# Mutating a minibinder against an EssD-like domain protein

The starting design was a 64-residue helical minibinder directed at a type VII secretion system EssD-like domain-containing protein from Lactobacillales. Every structure and outcome described here was computed, and none was measured.

Target sequence: MIIIKGELKMFDFKQEITRSIGNANLNYQIDNVKLTDYQKYINVIQTGNIGNLKVKNQESSKIIKLQDISIGGTKSNVKKKIRNEIICIKETDDSCHLIARCLGGTNQQVNLFAGTRTLNRAIMNHVEKVVKNFIKASSTSVFYRVELVHEVQSQRVKKIEIIIVPLNSNVIPVKVEIFNV

Starting binder sequence: DPLERLLKKADKEQLESFKLAATQFKNFVKMQLKKGVKLTKEQIKENFDLMAEQYEKIVDKENQ

Predicted structure:
Amino acid sequence: MIIIKGELKMFDFKQEITRSIGNANLNYQIDNVKLTDYQKYINVIQTGNIGNLKVKNQESSKIIKLQDISIGGTKSNVKKKIRNEIICIKETDDSCHLIARCLGGTNQQVNLFAGTRTLNRAIMNHVEKVVKNFIKASSTSVFYRVELVHEVQSQRVKKIEIIIVPLNSNVIPVKVEIFNV
Amino acid sequence: DPLERLLKKADKEQLESFKLAATQFKNFVKMQLKKGVKLTKEQIKENFDLMAEQYEKIVDKENQ
Repeated sequence: MIIIKGELKMFDFKQEITRSIGNANLNYQIDNVKLTDYQKYINVIQTGNIGNLKVKNQESSKIIKLQDISIGGTKSNVKKKIRNEIICIKETDDSCHLIARCLGGTNQQVNLFAGTRTLNRAIMNHVEKVVKNFIKASSTSVFYRVELVHEVQSQRVKKIEIIIVPLNSNVIPVKVEIFNV
Repeated sequence: DPLERLLKKADKEQLESFKLAATQFKNFVKMQLKKGVKLTKEQIKENFDLMAEQYEKIVDKENQ
């Protein structure tokens, strides 16, 4: 639930992200997390293991709170040296954040990957904006996890997987898959 | 009644997830009332029923 103009409103991440992107032909997919898996995520969150969740693939995760959004509003340039150390295969690649600055992410190399401008600007930025707007409208924290899936025997990212789990909220968690094309 | 339909369809684990969501809905409403947001009983009931309908649709899809 969120509050808009003093009224209770249902909030659905799949609907809001799809509306924000606006282009159904882009290479992404959004699925509701299964209700049985939702309980597993909530149990991990309640035990305090969230910041230390690690998988075999490259990932970053954070409990994003309202105060992180305010801090993340300060623009910090990625240093040219750090940008050059990210292997951008094409001139059209962006230095993409796993966890965006507006969500409290850092400009450190561990939080950066080479993504296409389409992935970053047309898809991922909309996901990040919707999450930011939800936190503001609900005063609810969000567990936010980004996992990089690489091409076989390559450092090139094939796709990213984003898990969005609202904490202390009845809003359905979602998984977002974005292909790096 | 969307709650009654959901209770008939959902398995044990799906119901645990809905019970958590219902608790979170209640806590969200309490937080808004504490902040001075004026919510009527009708608004609260309408949105609870919408949540139950959302869960029923998800349960229907998962049980396919």

The binder rested on the target mainly through its second and third helices. Binder Phe25 and Phe28 lay against the target's N-terminal residues, while binder Ser17 and Glu62 hydrogen-bonded to the backbone of target Leu35. Each candidate carried binder mutations and was compared with the best design so far, initially this one.

## Candidate 1: N47R, Q54I, I58M, E62D

All four mutations lay in helix 3. Asn47 had touched target Met1 and Leu8, Gln54 had hydrogen-bonded to target Asp12, and Ile58 and Glu62 had flanked target Leu35.

Predicted affinity fell. The pose shifted, Ile54 and Met58 met target Asn32, and Asp62 formed a salt bridge with target Lys34. Losing hydrogen bonds to target Asp12 and Leu35 probably outweighed these gains.

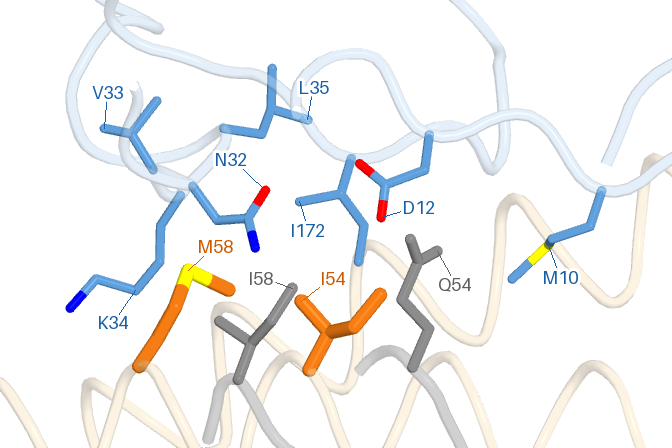
I58M and Q54I near target Asp12, Asn32, Leu35 and Ile172, with old side chains gray, new ones orange and target residues blue. The close-ups each come from a single predicted structure, whose polar contacts are dashed; the text counts only contacts that most of the models share.

## Candidate 2: L39I

Leu39, in the loop between helices 2 and 3, had only grazed target Ile3, Gly6 and Leu8.

The candidate outperformed the starting design in silico and became the best design so far. Ile39 and binder Val29 both packed against target Leu8, and binder Asn47 gained a hydrogen bond to the backbone of target Met10. Isoleucine, which branches closer to the backbone, may have fitted this hydrophobic corner more snugly.

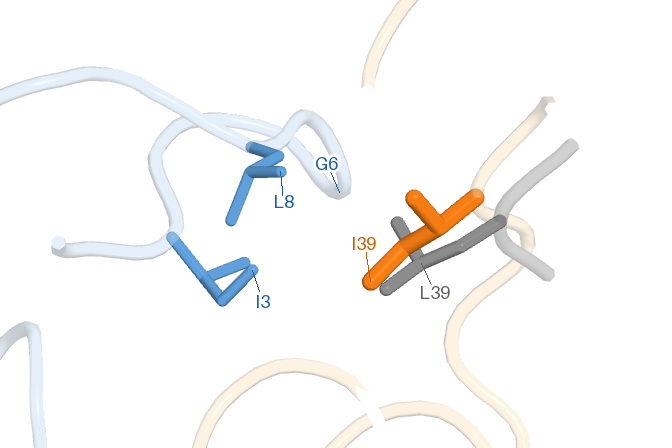
L39I beside target Ile3, Gly6 and Leu8.

## Candidate 3: Q54S

Gln54 had hydrogen-bonded to target Asp12 and lain against target Met10 and Ile172.

Predicted binding was reduced. Ser54 made no lasting contact, and the packing around target Leu8 loosened. Serine can donate a hydrogen bond, but was probably too short to reach its partner.

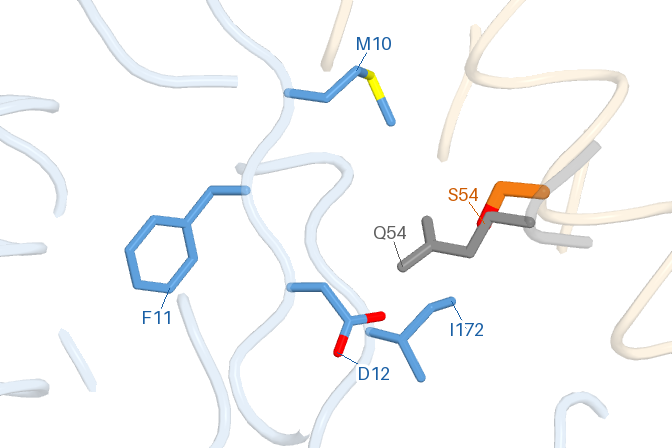
Q54S with target Met10, Phe11, Asp12 and Ile172.

## Candidate 4: V59P

Val59, in helix 3, had made only marginal contact with target Leu35.

Predicted affinity fell sharply, and no reliable binding mode emerged. Proline lacks the backbone NH that a helix needs, so it likely distorted the segment carrying binder Ile58 and Glu62.

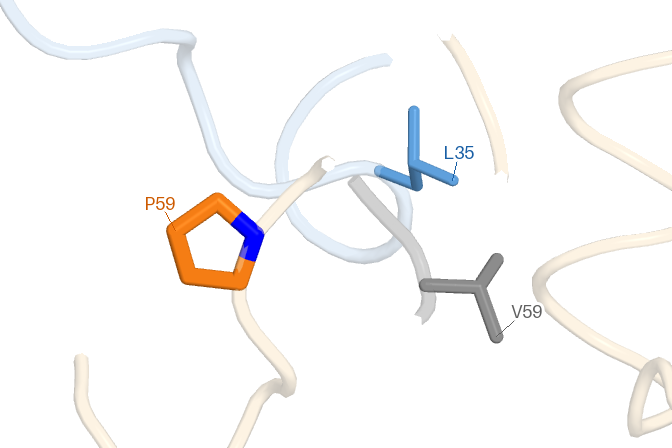
V59P near target Leu35, superimposed on the earlier pose.

## Candidate 5: Q14G, L20V, F28D, V59F

Gln14 had rested on target Leu35, and Phe28 on target Met1, Ile2, Ile3, Leu8 and Ser138. Leu20 and Val59 had been peripheral.

This combination underperformed badly in silico and could not be placed with confidence. A carboxylate in the greasy site of Phe28 was a plausible cause, although glycine could also have weakened helix 2.

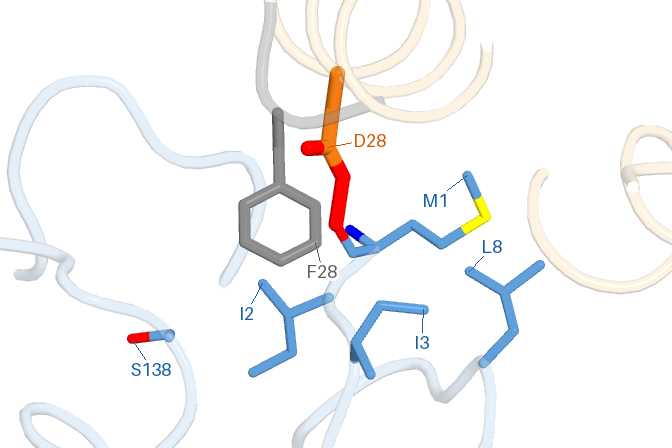
F28D among target Met1, Ile2, Ile3, Leu8 and Ser138.

## Candidate 6: K35Q, K38S, Y55L, E62W

The two lysines had scarcely reached the target. Tyr55 had packed against target Leu35 and Ile172, and Glu62 had hydrogen-bonded to the backbone of that leucine.

Predicted binding was greatly reduced, leaving the pose uncertain. Bulky tryptophan may have disrupted the polar contact at position 62, though its effect was not isolated.

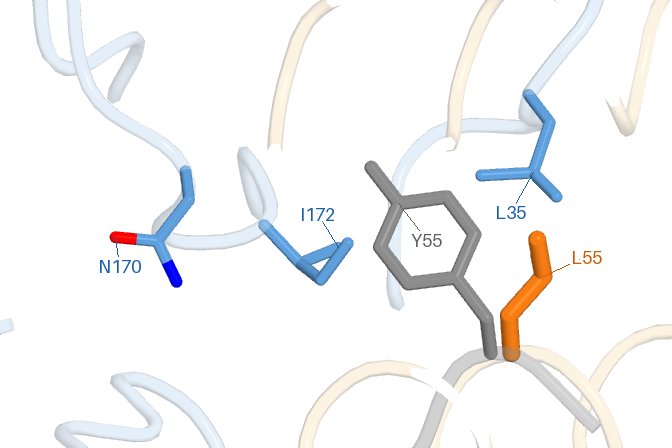
Y55L near target Leu35, Asn170 and Ile172, superimposed on the earlier pose.

## Candidate 7: K61Y

Lys61 had sat close to target Lys14, bringing two positive charges together.

The mutation lowered predicted affinity. Tyr61 found no steady partner, and binder Val29, Ile39 and Asn47 lost contacts. Removing the repulsion was not enough, perhaps because lysine also benefited from nearby target Asp31.

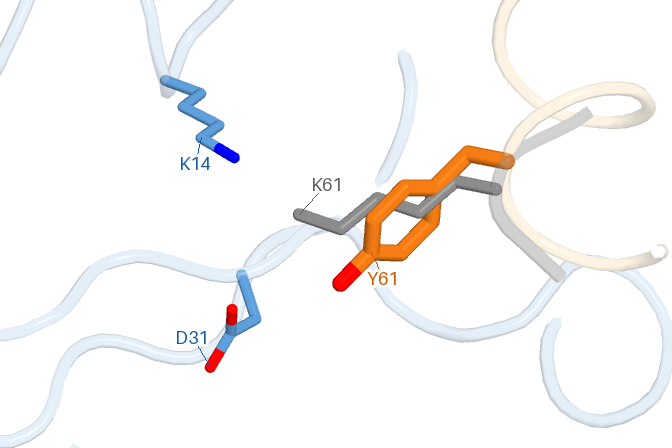
K61Y near target Lys14 and Asp31.

## Candidate 8: Q14F

Gln14, in helix 2, had packed against target Leu35.

A steep fall in predicted affinity followed. Phe14 lay against target Lys34 instead, and binder Ser17 lost both its packing and its hydrogen bond with target Leu35. The ring was probably too bulky to preserve that close approach.

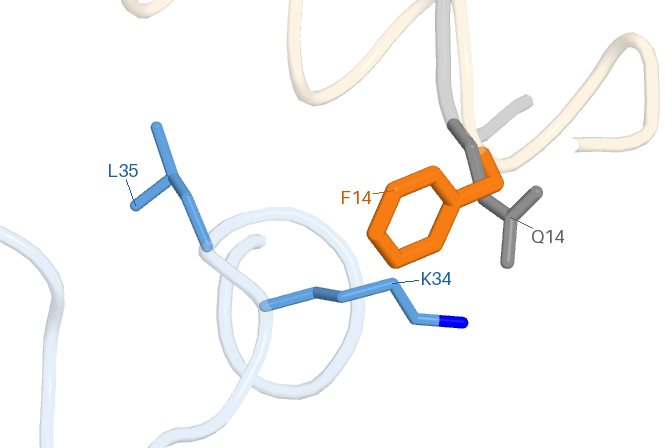
Q14F beside target Lys34 and Leu35.

## Candidate 9: Q24F

Gln24, farther along helix 2, had lain against the target loop of Asn168, Ser169 and Asn170.

Predicted binding was improved, and Q24F joined L39I in the best design so far. Phe24 kept the same partners, while binder Glu16 gained a hydrogen bond involving backbone with target Gln39. A flat, rigid ring may have covered the loop better than flexible glutamine, despite the polarity of those residues.

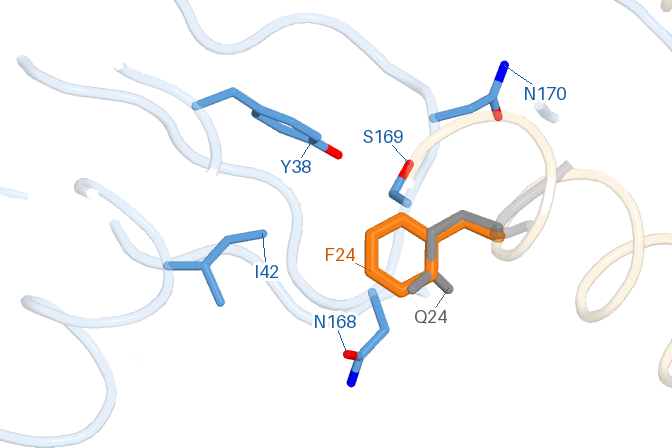
Q24F with target Tyr38, Ile42, Asn168, Ser169 and Asn170.

## Candidate 10: F25I

Phe25 had packed against target Met1.

With isoleucine there, the candidate underperformed severely in silico and had no dependable pose. Hydrophobicity alone seemed insufficient. The ring may have supplied necessary reach or supported the binder's own fold.

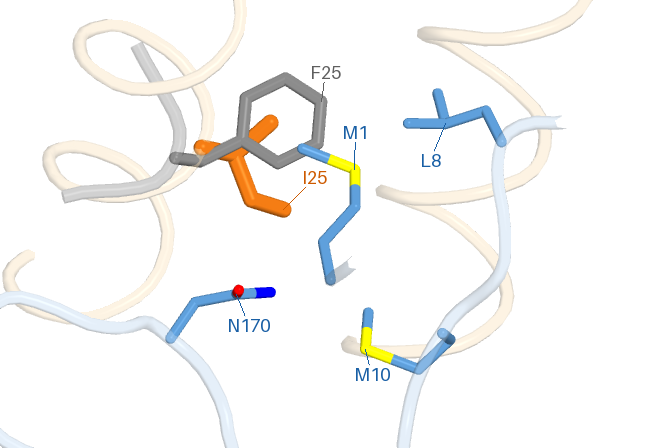
F25I near target Met1, Leu8, Met10 and Asn170.

## Candidate 11: L20A, F25E, F28V, I44F

Leu20 had touched target Tyr38, both phenylalanines had covered the target's N-terminus, and Ile44 had brushed target Leu8.

Predicted affinity dropped steeply, and the binder's placement became unreliable. Removing both rings probably stripped the main hydrophobic contact, consistent with the result for F25I alone.

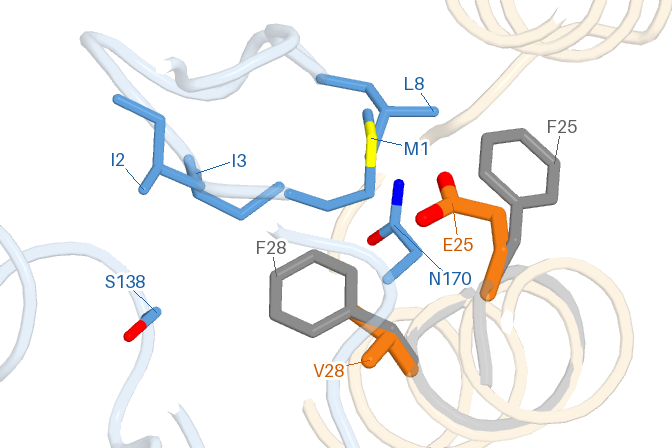
F28V and F25E near target Met1, Ile3, Leu8 and Asn170, superimposed on the earlier pose.

## Candidate 12: E16Y, F24Y, V29L, I39V

Glu16 had hydrogen-bonded with target Gln39, and Phe24 had covered target Asn168 to Asn170. Val29 and Ile39 had shared target Leu8.

These mostly conservative mutations reduced predicted binding. Tyr24 and Leu29 kept their partners, but Tyr16 had none and the shorter Val39 hardly reached target Leu8. Either loss could have contributed.

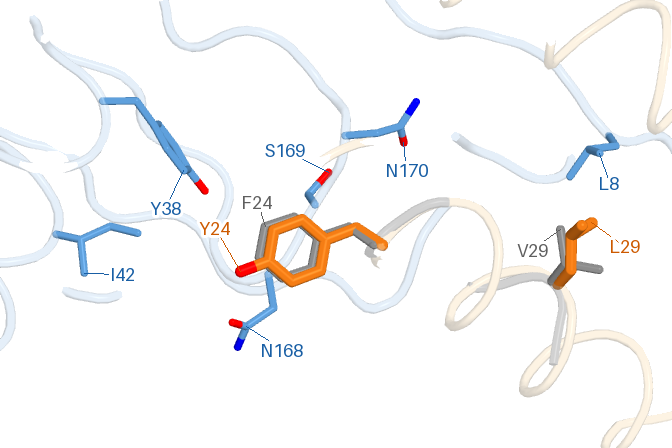
F24Y and V29L with target Leu8, Tyr38 and Asn168 to Asn170.

## Candidate 13: A10M, M31K, L50A, Y55N

Ala10 had made no steady contact, and Met31 had skimmed target Ser138. Leu50 had packed on target Met10, and Tyr55 on target Leu35 and Ile172.

Predicted affinity rose, and all four mutations entered the best design so far. Ala50 still touched target Met10, but the other new residues made little or no contact. Elsewhere, binder Gln14, Ala21 and Asn47 gained packing against target Thr36, Tyr38 and Lys9, respectively. Smaller side chains may have let the helices settle closer, but no single mutation could be credited.

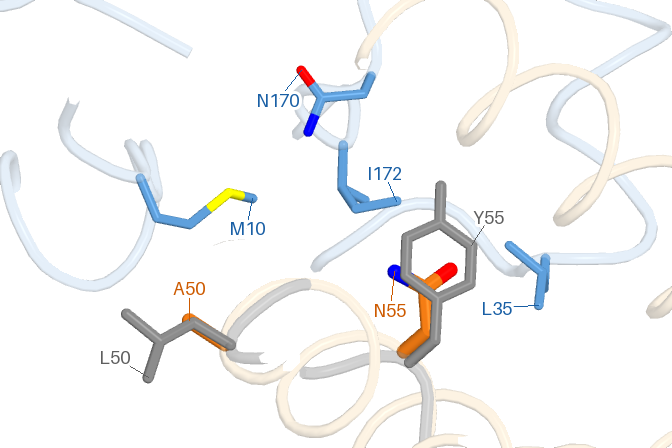
Y55N and L50A near target Met10, Leu35, Asn170 and Ile172.

## Candidate 14: D11T, F24S, Q43S, N47L

Asp11 and Gln43 had been at the fringe. Phe24 had covered target Tyr38 and Asn168 to Asn170, and Asn47 had hydrogen-bonded to the backbone of target Leu8 and Met10.

The candidate underperformed in silico. Leu47 packed in the same area without those hydrogen bonds. Ser24 gained one to the backbone of target Ser169, but covered less surface, and binder Leu20 and Ala21 left target Tyr38. Both sites probably contributed.

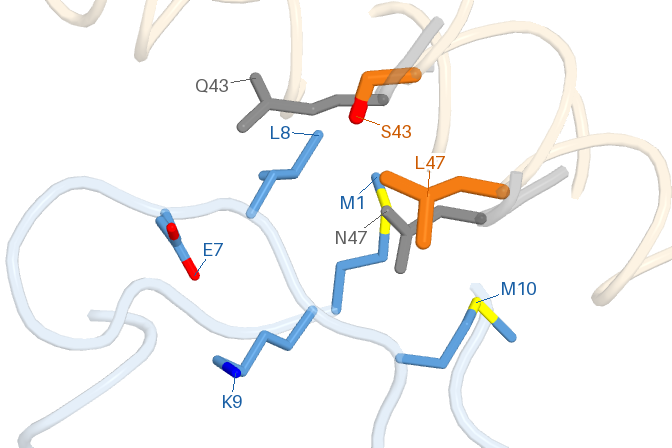
N47L and Q43S beside target Met1 and Glu7 to Met10.

## Candidate 15: I58P

Ile58, in helix 3, had packed against target Asn32 and Ile172.

Predicted binding was drastically reduced, with no convincing pose. As at position 59, proline probably broke the helix, here also removing a packing side chain.

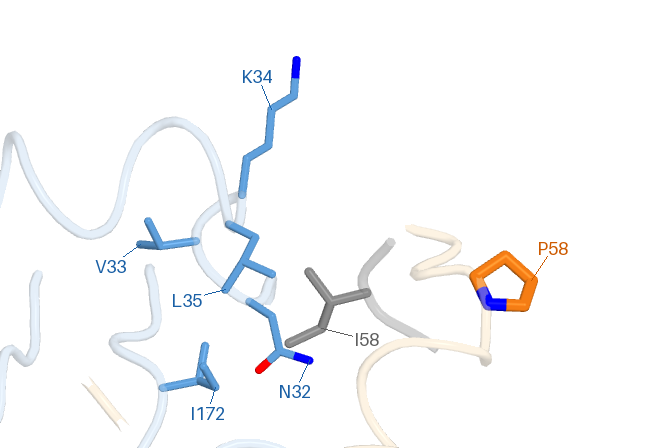
I58P near target Asn32 to Leu35 and Ile172, superimposed on the earlier pose.

## Candidate 16: E16Y, K35L, V37L, M51W

Met51 had packed against target Met10 and Asn170, while the other three residues had touched the target only lightly.

Predicted affinity fell a long way, and the binder shifted. Tyr16 now hydrogen-bonded to target Thr140 and Ser169, and Trp51 met target Leu8 and Met10, but binder Gln14 and Ser17 lost contacts with target Leu35. The added bulk may have forced this rearrangement.

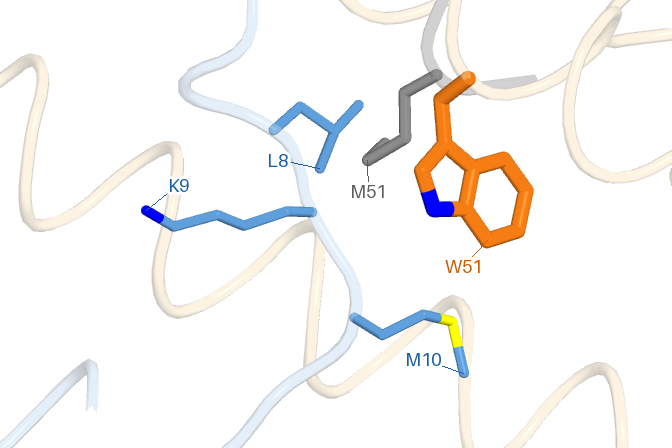
M51W near target Leu8, Lys9 and Met10, with the old binder superimposed on the new pose.

## The resulting design

Candidate 13 was the best overall, carrying A10M, Q24F, M31K, L39I, L50A and Y55N. It far outperformed the starting design in silico, with a confidently predicted interface.

Final binder sequence: DPLERLLKKMDKEQLESFKLAATFFKNFVKKQLKKGVKITKEQIKENFDAMAEQNEKIVDKENQ

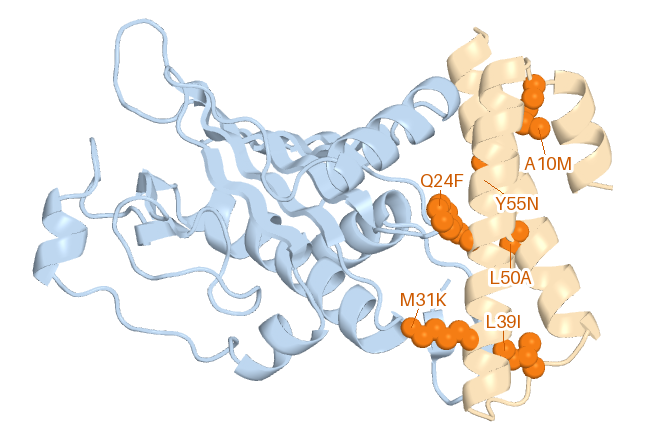
The final complex, with the target pale blue, the binder pale orange and side chains that differ from the start as orange spheres.

## What this target wants from a binder

The predictions favored hydrophobic cover for target Met1, Ile3 and Leu8, supplied by binder Phe25 and Phe28 and supported by Val29 and Ile39. They also favored phenylalanine at binder position 24, over target Tyr38 and Asn168 to Asn170. Single mutations supported the choices at 24, 25 and 39, whereas Phe28 was only replaced in combinations.

Around that patch, the preferred designs kept polar side chains of suitable reach: binder Asn47 for the backbone of target Leu8 and Met10, Gln54 for target Asp12, Lys61 near target Asp31, and Ser17 and Glu62 for the backbone of target Leu35. Small residues were accommodated at binder positions 50 and 55.

The predictions disfavored proline in helix 3, a bulky ring at binder position 14, and loss of the aromatic residues of helix 2. New contacts did not compensate in candidates that loosened the hold on target Leu35.